The target was an RTX toxin-activating lysine-acyltransferase from Alphaproteobacteria.

Its sequence: MSGSKKDRSLPDVSAAVSNGSGQSGLEALSSSERIGDARKIASETNDIKPTVSHMLGEVTWLLSQSPTHKHFAIGDLEWLVMPAILLEQFRVFHGPKQPLGFALWASFSEEAEKRFKEQVAAGHGARLRPDDWRSGDRLWLIELVAPFATPENKLNEAMLADLIDNVFKDRKFKLHLIDPSTGEREEKEIGG

The starting minibinder: GWQIASPAFEYGNLAPKVLYKKLKKDAKKFLSKKDAKRLIKLLEKAYSKGDDDALGLLAYRFSNVIFDVINGEDTSDSLADLFADE

Predicted starting complex, target first:
Amino acid sequence: MSGSKKDRSLPDVSAAVSNGSGQSGLEALSSSERIGDARKIASETNDIKPTVSHMLGEVTWLLSQSPTHKHFAIGDLEWLVMPAILLEQFRVFHGPKQPLGFALWASFSEEAEKRFKEQVAAGHGARLRPDDWRSGDRLWLIELVAPFATPENKLNEAMLADLIDNVFKDRKFKLHLIDPSTGEREEKEIGG
Amino acid sequence: GWQIASPAFEYGNLAPKVLYKKLKKDAKKFLSKKDAKRLIKLLEKAYSKGDDDALGLLAYRFSNVIFDVINGEDTSDSLADLFADE
Repeated sequence: MSGSKKDRSLPDVSAAVSNGSGQSGLEALSSSERIGDARKIASETNDIKPTVSHMLGEVTWLLSQSPTHKHFAIGDLEWLVMPAILLEQFRVFHGPKQPLGFALWASFSEEAEKRFKEQVAAGHGARLRPDDWRSGDRLWLIELVAPFATPENKLNEAMLADLIDNVFKDRKFKLHLIDPSTGEREEKEIGG
Repeated sequence: GWQIASPAFEYGNLAPKVLYKKLKKDAKKFLSKKDAKRLIKLLEKAYSKGDDDALGLLAYRFSNVIFDVINGEDTSDSLADLFADE
């Protein structure tokens, strides 16, 4: 039972995040409890929702910190991340001072899932069409990028646990795992 | 244990040792003997120096060649880009 241990069970992310947001409005509300202008603080809470450009900025910075992702062209962002950001099918994980990683997921139709699996099996990775990202109800974790992850800090594991507990919850979803010794992929289903 | 794969980018999230081994294997799979030898030489140079940035750049450029090969596209530009710093 982990309801009271959110910070101990998750990577260095502050409070609960909204769907598609790595920020929390809870601390702004906490400061209003110190006898402030409630109308002003409510307005500030309403204004703290991150914009698309803010979230793209954090995701792009995280890509730039990954040796394998930093070389993507700006034009690649259109297929790589933008559909997920616009659909709010993403989560950015923060430590105390900076973003630490992000996740993207898709909800496929049967046809989109089949095409996705065929592209992955062909060995060139999958470039999802914008319409594929929310084409049906077959949930897949598409990206989990954590440039600062180490075996010691277990950031990848903490990010995945957070997605299971707070984003996917009782919904089953699929992902691919990599065997670290070979680089070979294994399809896995979690939840349900 | 296992790590999370990046389906959108074949080489994403791979540790340098795994990335290097997989790139060499794929070079032989997708390229001519001549071009595979050229790429493997670049990969060995980057890996032996611990130059993860160079290894990642080669991975990205090579993924564009692979994309062209699999989709039946002309590879002239992507191959030139792959070997641009040779």

Every structure and binding change described here was computed, and none was measured.

The first mutant carried N64Q+I66V in the binder's third helix, and it outperformed the starting design in silico. N64 had hydrogen-bonded to target R127, which Q64 only grazed, while V66 rested against target H124 as the isoleucine had. Binder Y60 also lost a hydrogen bond to the backbone of target A73. These contacts did not explain the gain, but the mutant became the current lead.

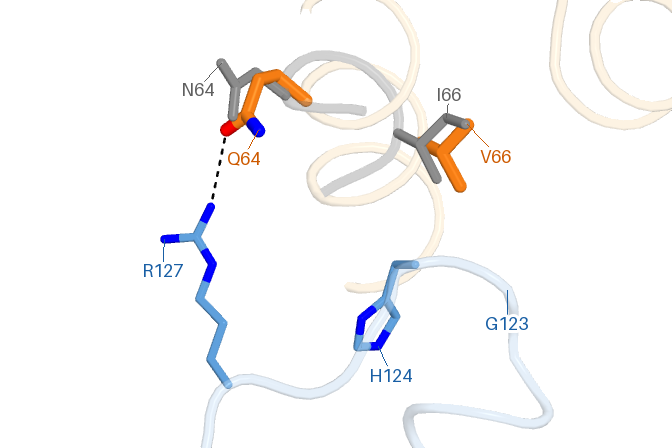
N64Q+I66V beside target G123, H124 and R127, with old side chains gray, new ones orange and target residues blue. Dashes in these pictures mark polar contacts in a single prediction; the text follows the consensus of the predictions, so the two can differ.

Next came L14M, in the binder's long N-terminal loop, and predicted binding was essentially unchanged. Methionine lay against target I178 just as leucine had, so either greasy side chain seemed to serve. The current lead stayed.

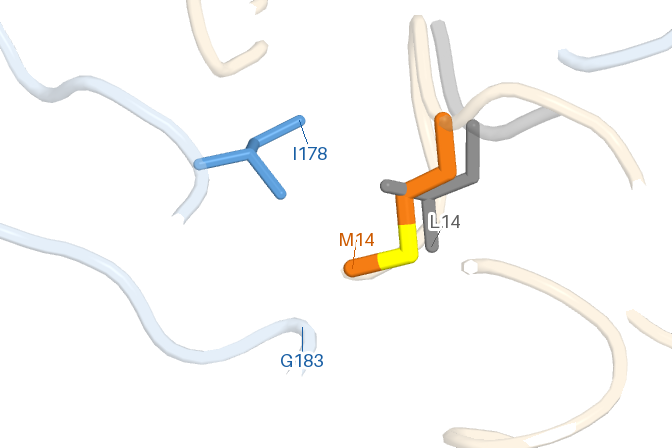
L14M beside target I178 and G183.

Q3W also performed about level with the current lead in silico. The tryptophan reached target N156 and P180, while the backbone hydrogen bond to target I178 persisted. Perhaps the main chain mattered more here than the side chain. The edit was dropped.

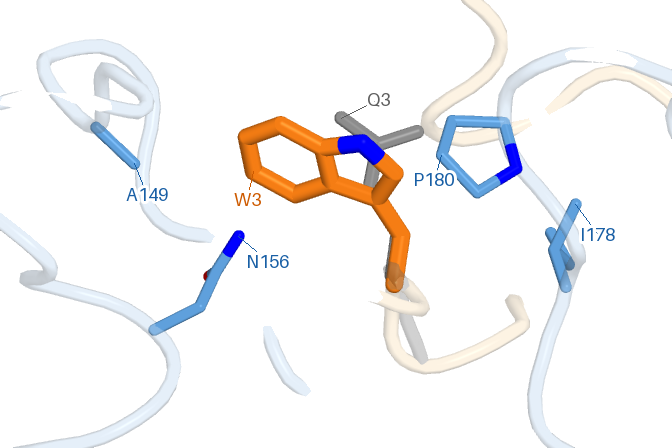
Q3W with target A149, N156, I178 and P180.

With P7V, predicted binding was improved. Valine kept proline's hydrophobic contacts with target F116 and I142 and its backbone bond to A126, and added main-chain hydrogen bonds to target I142 and E143. Remember that proline has no amide hydrogen to donate, so replacing it probably let the loop pair more fully with the target's strand. This mutant became the current lead.

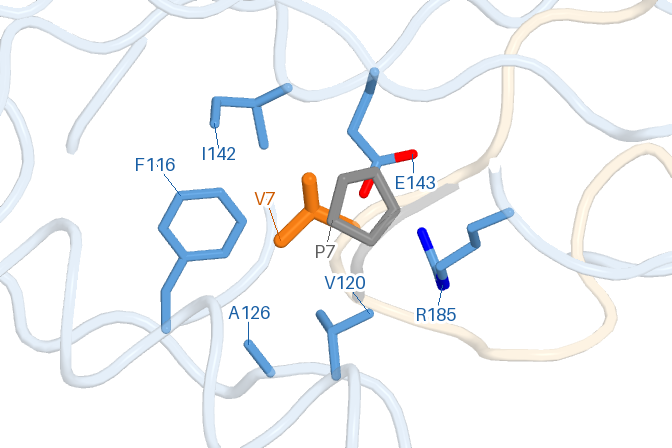
P7V among target F116, V120, A126, I142, E143 and R185.

Next door, S6F made predicted binding far weaker. Serine had hydrogen-bonded to target E143. Phenylalanine gave up that bond while touching target H69, F72, L80, E143 and V145, and binder V7 lost its backbone bond to target I142. The bulky ring probably disturbed the loop and deprived an acidic group of a partner, so serine stayed.

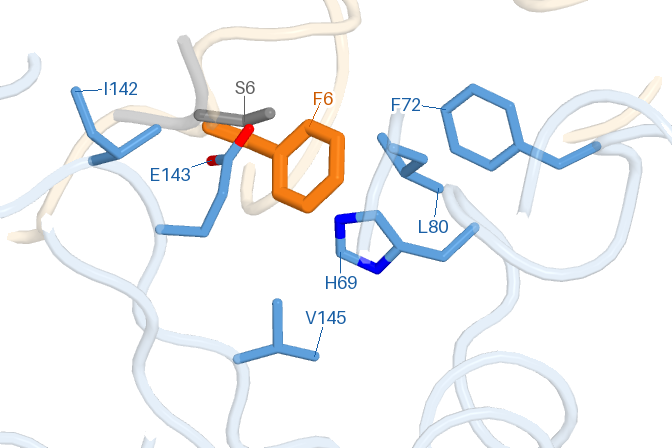
S6F among target H69, F72, L80, I142, E143 and V145.

Q3M+L14I underperformed the current lead in silico. M3 kept the backbone bond to target I178 but leaned on P180, and I14 touched target G183 as well as I178. Nearby, binder I4 lost contact with target L175, and binder S6 lost a backbone bond to target R185. The contacts offered no clear culprit, and neither edit was kept.

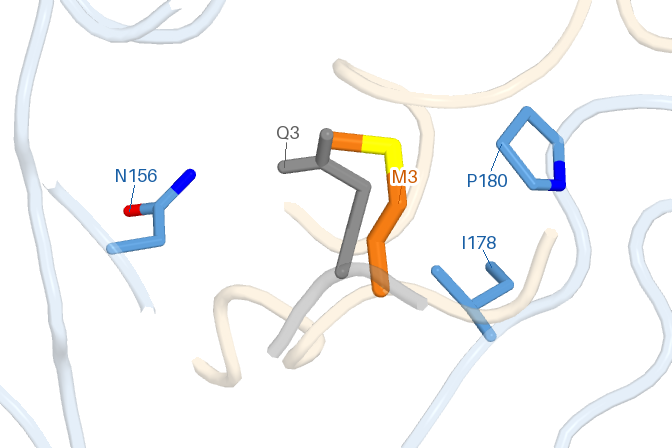
Q3M with target N156, I178 and P180.

Back in the third helix, G56R gave stronger predicted binding. Glycine had hardly reached target P67 and H71, whereas arginine settled against P67 without forming a salt bridge. The benefit may have come from added packing, or from replacing a flexible glycine within a helix. This became the current lead.

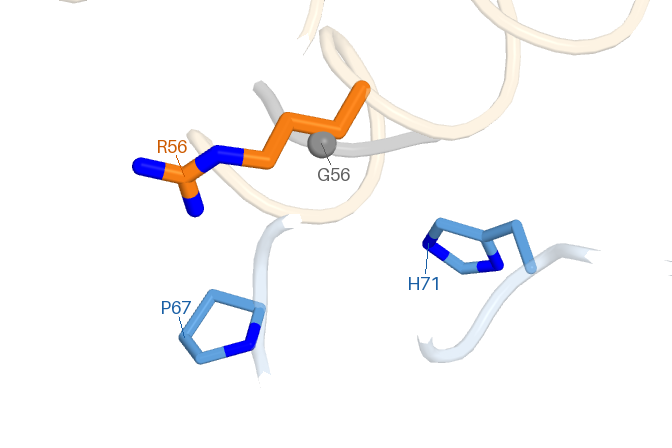
G56R beside target P67 and H71.

Y11T+R56Q then outperformed that design in silico. In the binder's loop, threonine sat against target H124, which tyrosine had only brushed, and in the helix, glutamine lay against target T68 instead of P67. Binder A8 also gained contact with target L80. Both smaller side chains may have fitted more comfortably, though their effects could not be separated. Both entered the current lead.

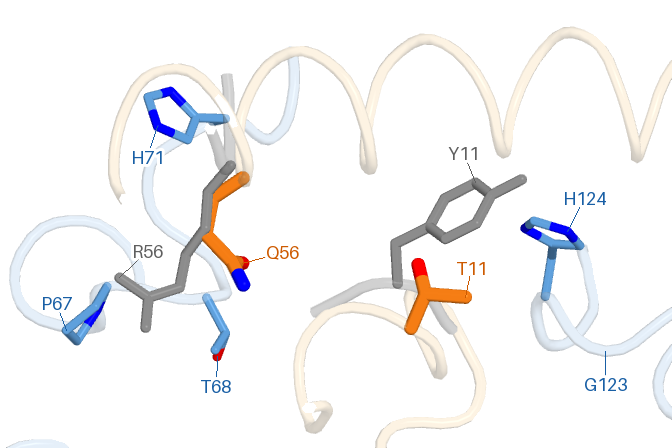
Y11T+R56Q with target P67, T68, H71, G123 and H124.

Predicted binding was reduced for S6T+V7I. Threonine, despite its hydroxyl, lost serine's hydrogen bond to target E143 and touched target H69 instead. Isoleucine preserved valine's backbone bonds, trading packing against target A126 for H176. The lost serine bond was a plausible cause, though extra bulk at position 7 could have contributed. The pair was discarded.

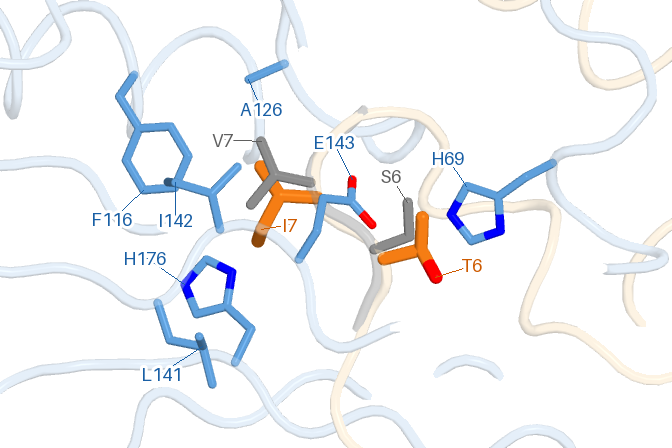
S6T+V7I among target H69, F116, A126, L141, I142, E143 and H176.

L57F+S63T left predicted binding about the same. Phenylalanine covered target H71 as leucine had, and position 63 remained at the fringe of target H124. With little changed at either site, the current lead stood.

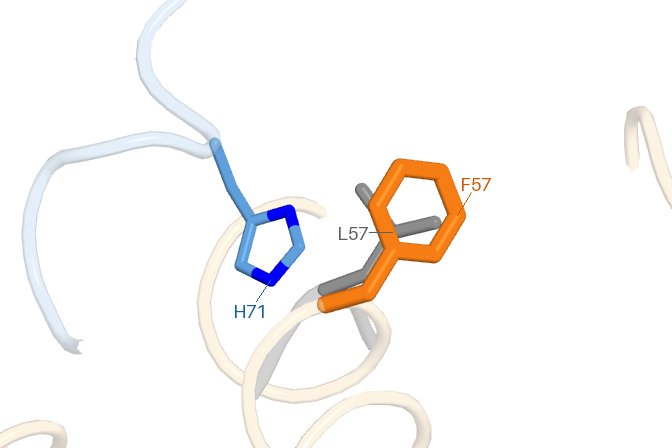
L57F beside target H71.

I4T likewise made no clear difference in silico. Isoleucine had nestled among target L141, L144 and L160, while threonine touched L144 and L175. This leucine-rich patch apparently tolerated a smaller, more polar branched residue, but the edit was not carried forward.

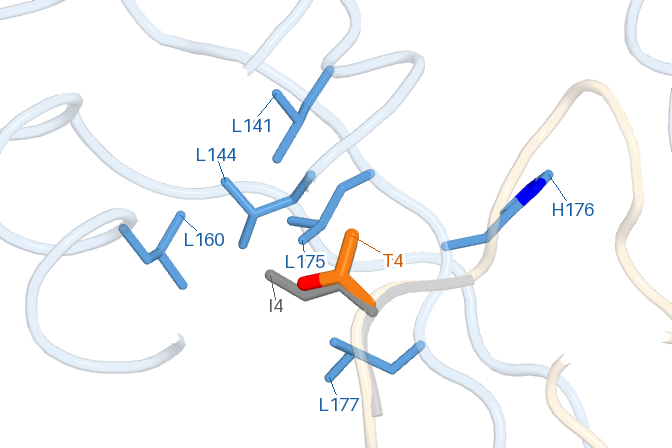
I4T among target L141, L144, L160, L175, H176 and L177.

For S6D+N71D, predicted binding was weaker. D71 kept asparagine's hydrogen bond to target Q119 and added salt bridges to target R115 and R127. D6, however, bonded to target H69 instead of E143 and put a negative charge beside that glutamate. Binder V7 lost its bond to E143 too, as did binder Q64 to R127. Repulsion may have outweighed the new salt bridges, and both edits were dropped.

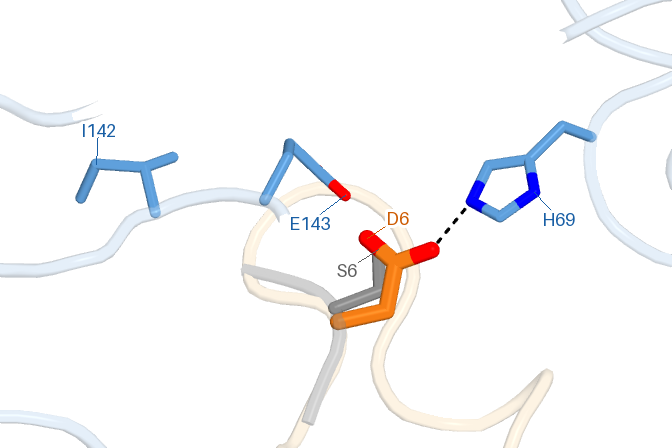
S6D beside target H69, I142 and E143.

F67W+I70H underperformed in silico as well. Tryptophan stayed along target G125 to R127, reached W79 and hydrogen-bonded to the backbone of H124. Histidine kept isoleucine's contact with target Q119 but exchanged A122 for E118. Meanwhile, binder V7 lost its bond to target E143, hinting that changes in the helix could unsettle the loop. The current lead was retained.

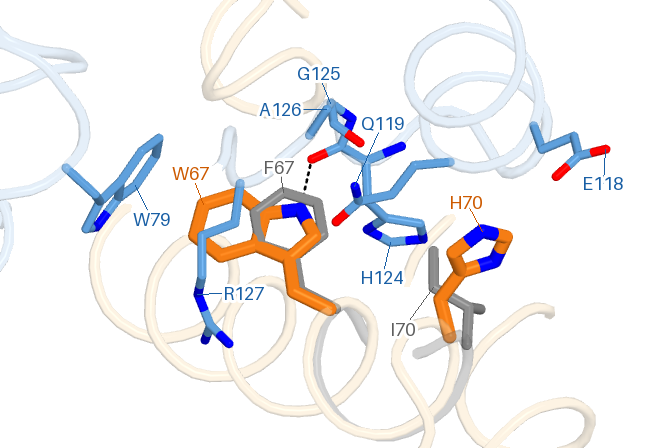
F67W+I70H with target W79, E118, Q119, H124, G125, A126 and R127.

I4L+D26Q reduced predicted binding. Leucine remained in the target's leucine patch, leaving L160 for L175 and E143. In the binder's first helix, Q26 still touched target H124 but lacked aspartate's hydrogen bond to it, and binder K22 lost contact with that histidine. A looser hold on H124 was one possible reason, although neither edit was tested alone. Neither was kept.

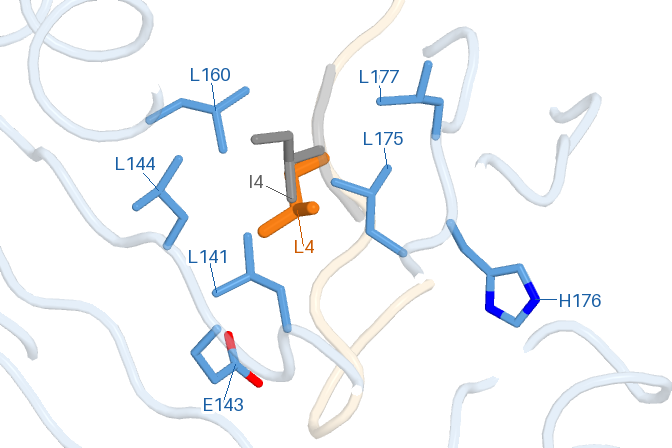
I4L among target L141, E143, L144, L160, L175, H176 and L177.

With D26A+F62W, predicted binding was much weaker. Alanine scarcely reached target H124 and could not replace aspartate's hydrogen bond. Tryptophan kept phenylalanine's contact with that histidine and formed a hydrogen bond of its own, while binder A8 and F9 lost contact with target F72 and T68, respectively. The missing aspartate, the larger ring or both could have been responsible, and the pair was set aside.

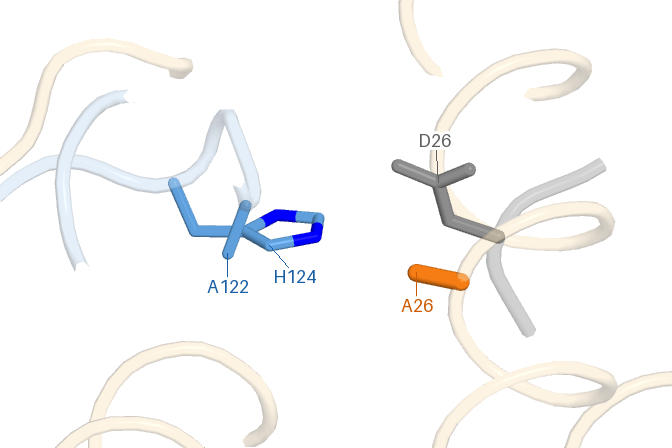
D26A beside target A122 and H124.

A5T+Q64W underperformed the current lead in silico. Threonine reproduced alanine's backbone bond to target H176 and its packing against H176 and I178. Q64, which by now hydrogen-bonded to target R127, gave way to a ring lying against R127 and W79. Binder V7 again lost its bond to target E143. Added bulk may have been a poor trade for those polar contacts, and the edits were not kept.

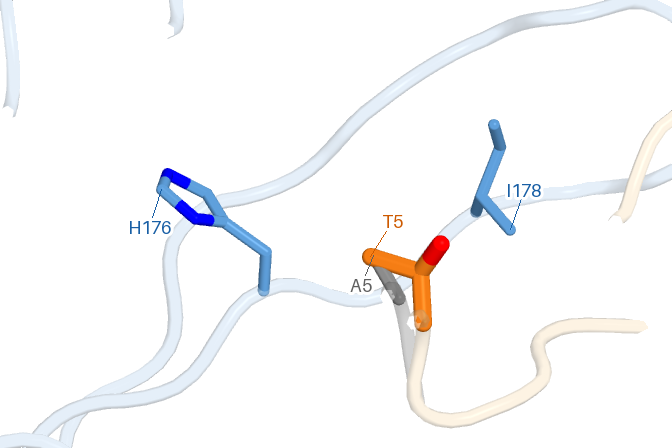
A5T beside target H176 and I178.

So the best design overall carried P7V+Y11T+G56Q+N64Q+I66V. It far outperformed the starting design in silico, and its interface was predicted with confidence.

Its sequence: GWQIASVAFETGNLAPKVLYKKLKKDAKKFLSKKDAKRLIKLLEKAYSKGDDDALQLLAYRFSQVVFDVINGEDTSDSLADLFADE

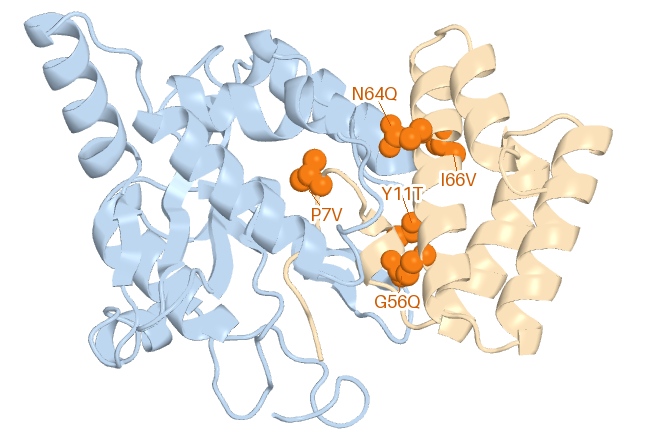
The whole final complex, with the target pale blue, the binder pale orange and side chains that differ from the start as orange spheres.

What, then, did this target want? The predictions favored an extended binder loop whose backbone at positions 3, 5 and 7 bonded to target I178, H176, A126, I142 and E143. They favored valine over proline at position 7, against target F116 and I142, and a small serine at position 6 to bond with target E143. Binder W2, I4 and F9 supplied hydrophobic packing, while positions 3, 4 and 14 each tolerated at least one substitute.

From the binder's helices, the favored design surrounded target H124 with a hydrogen-bonding D26 and nonpolar F62, V66 and F67, joined by T11 from the loop. Binder D53 and D68 paired with target K70 and R127, and binder L57 and Y60 covered target H71. Position 56 did better in the models with a long polar side chain than with glycine.

Above all, the predictions disfavored a bulky ring at binder position 6, and every mutant that replaced S6 or D26 underperformed in silico. So did those with tryptophan at 62, 64 or 67, although all this evidence apart from S6F came from paired edits. On balance, the predictions favored preserving the loop's hydrogen bonds over simply touching more of the target.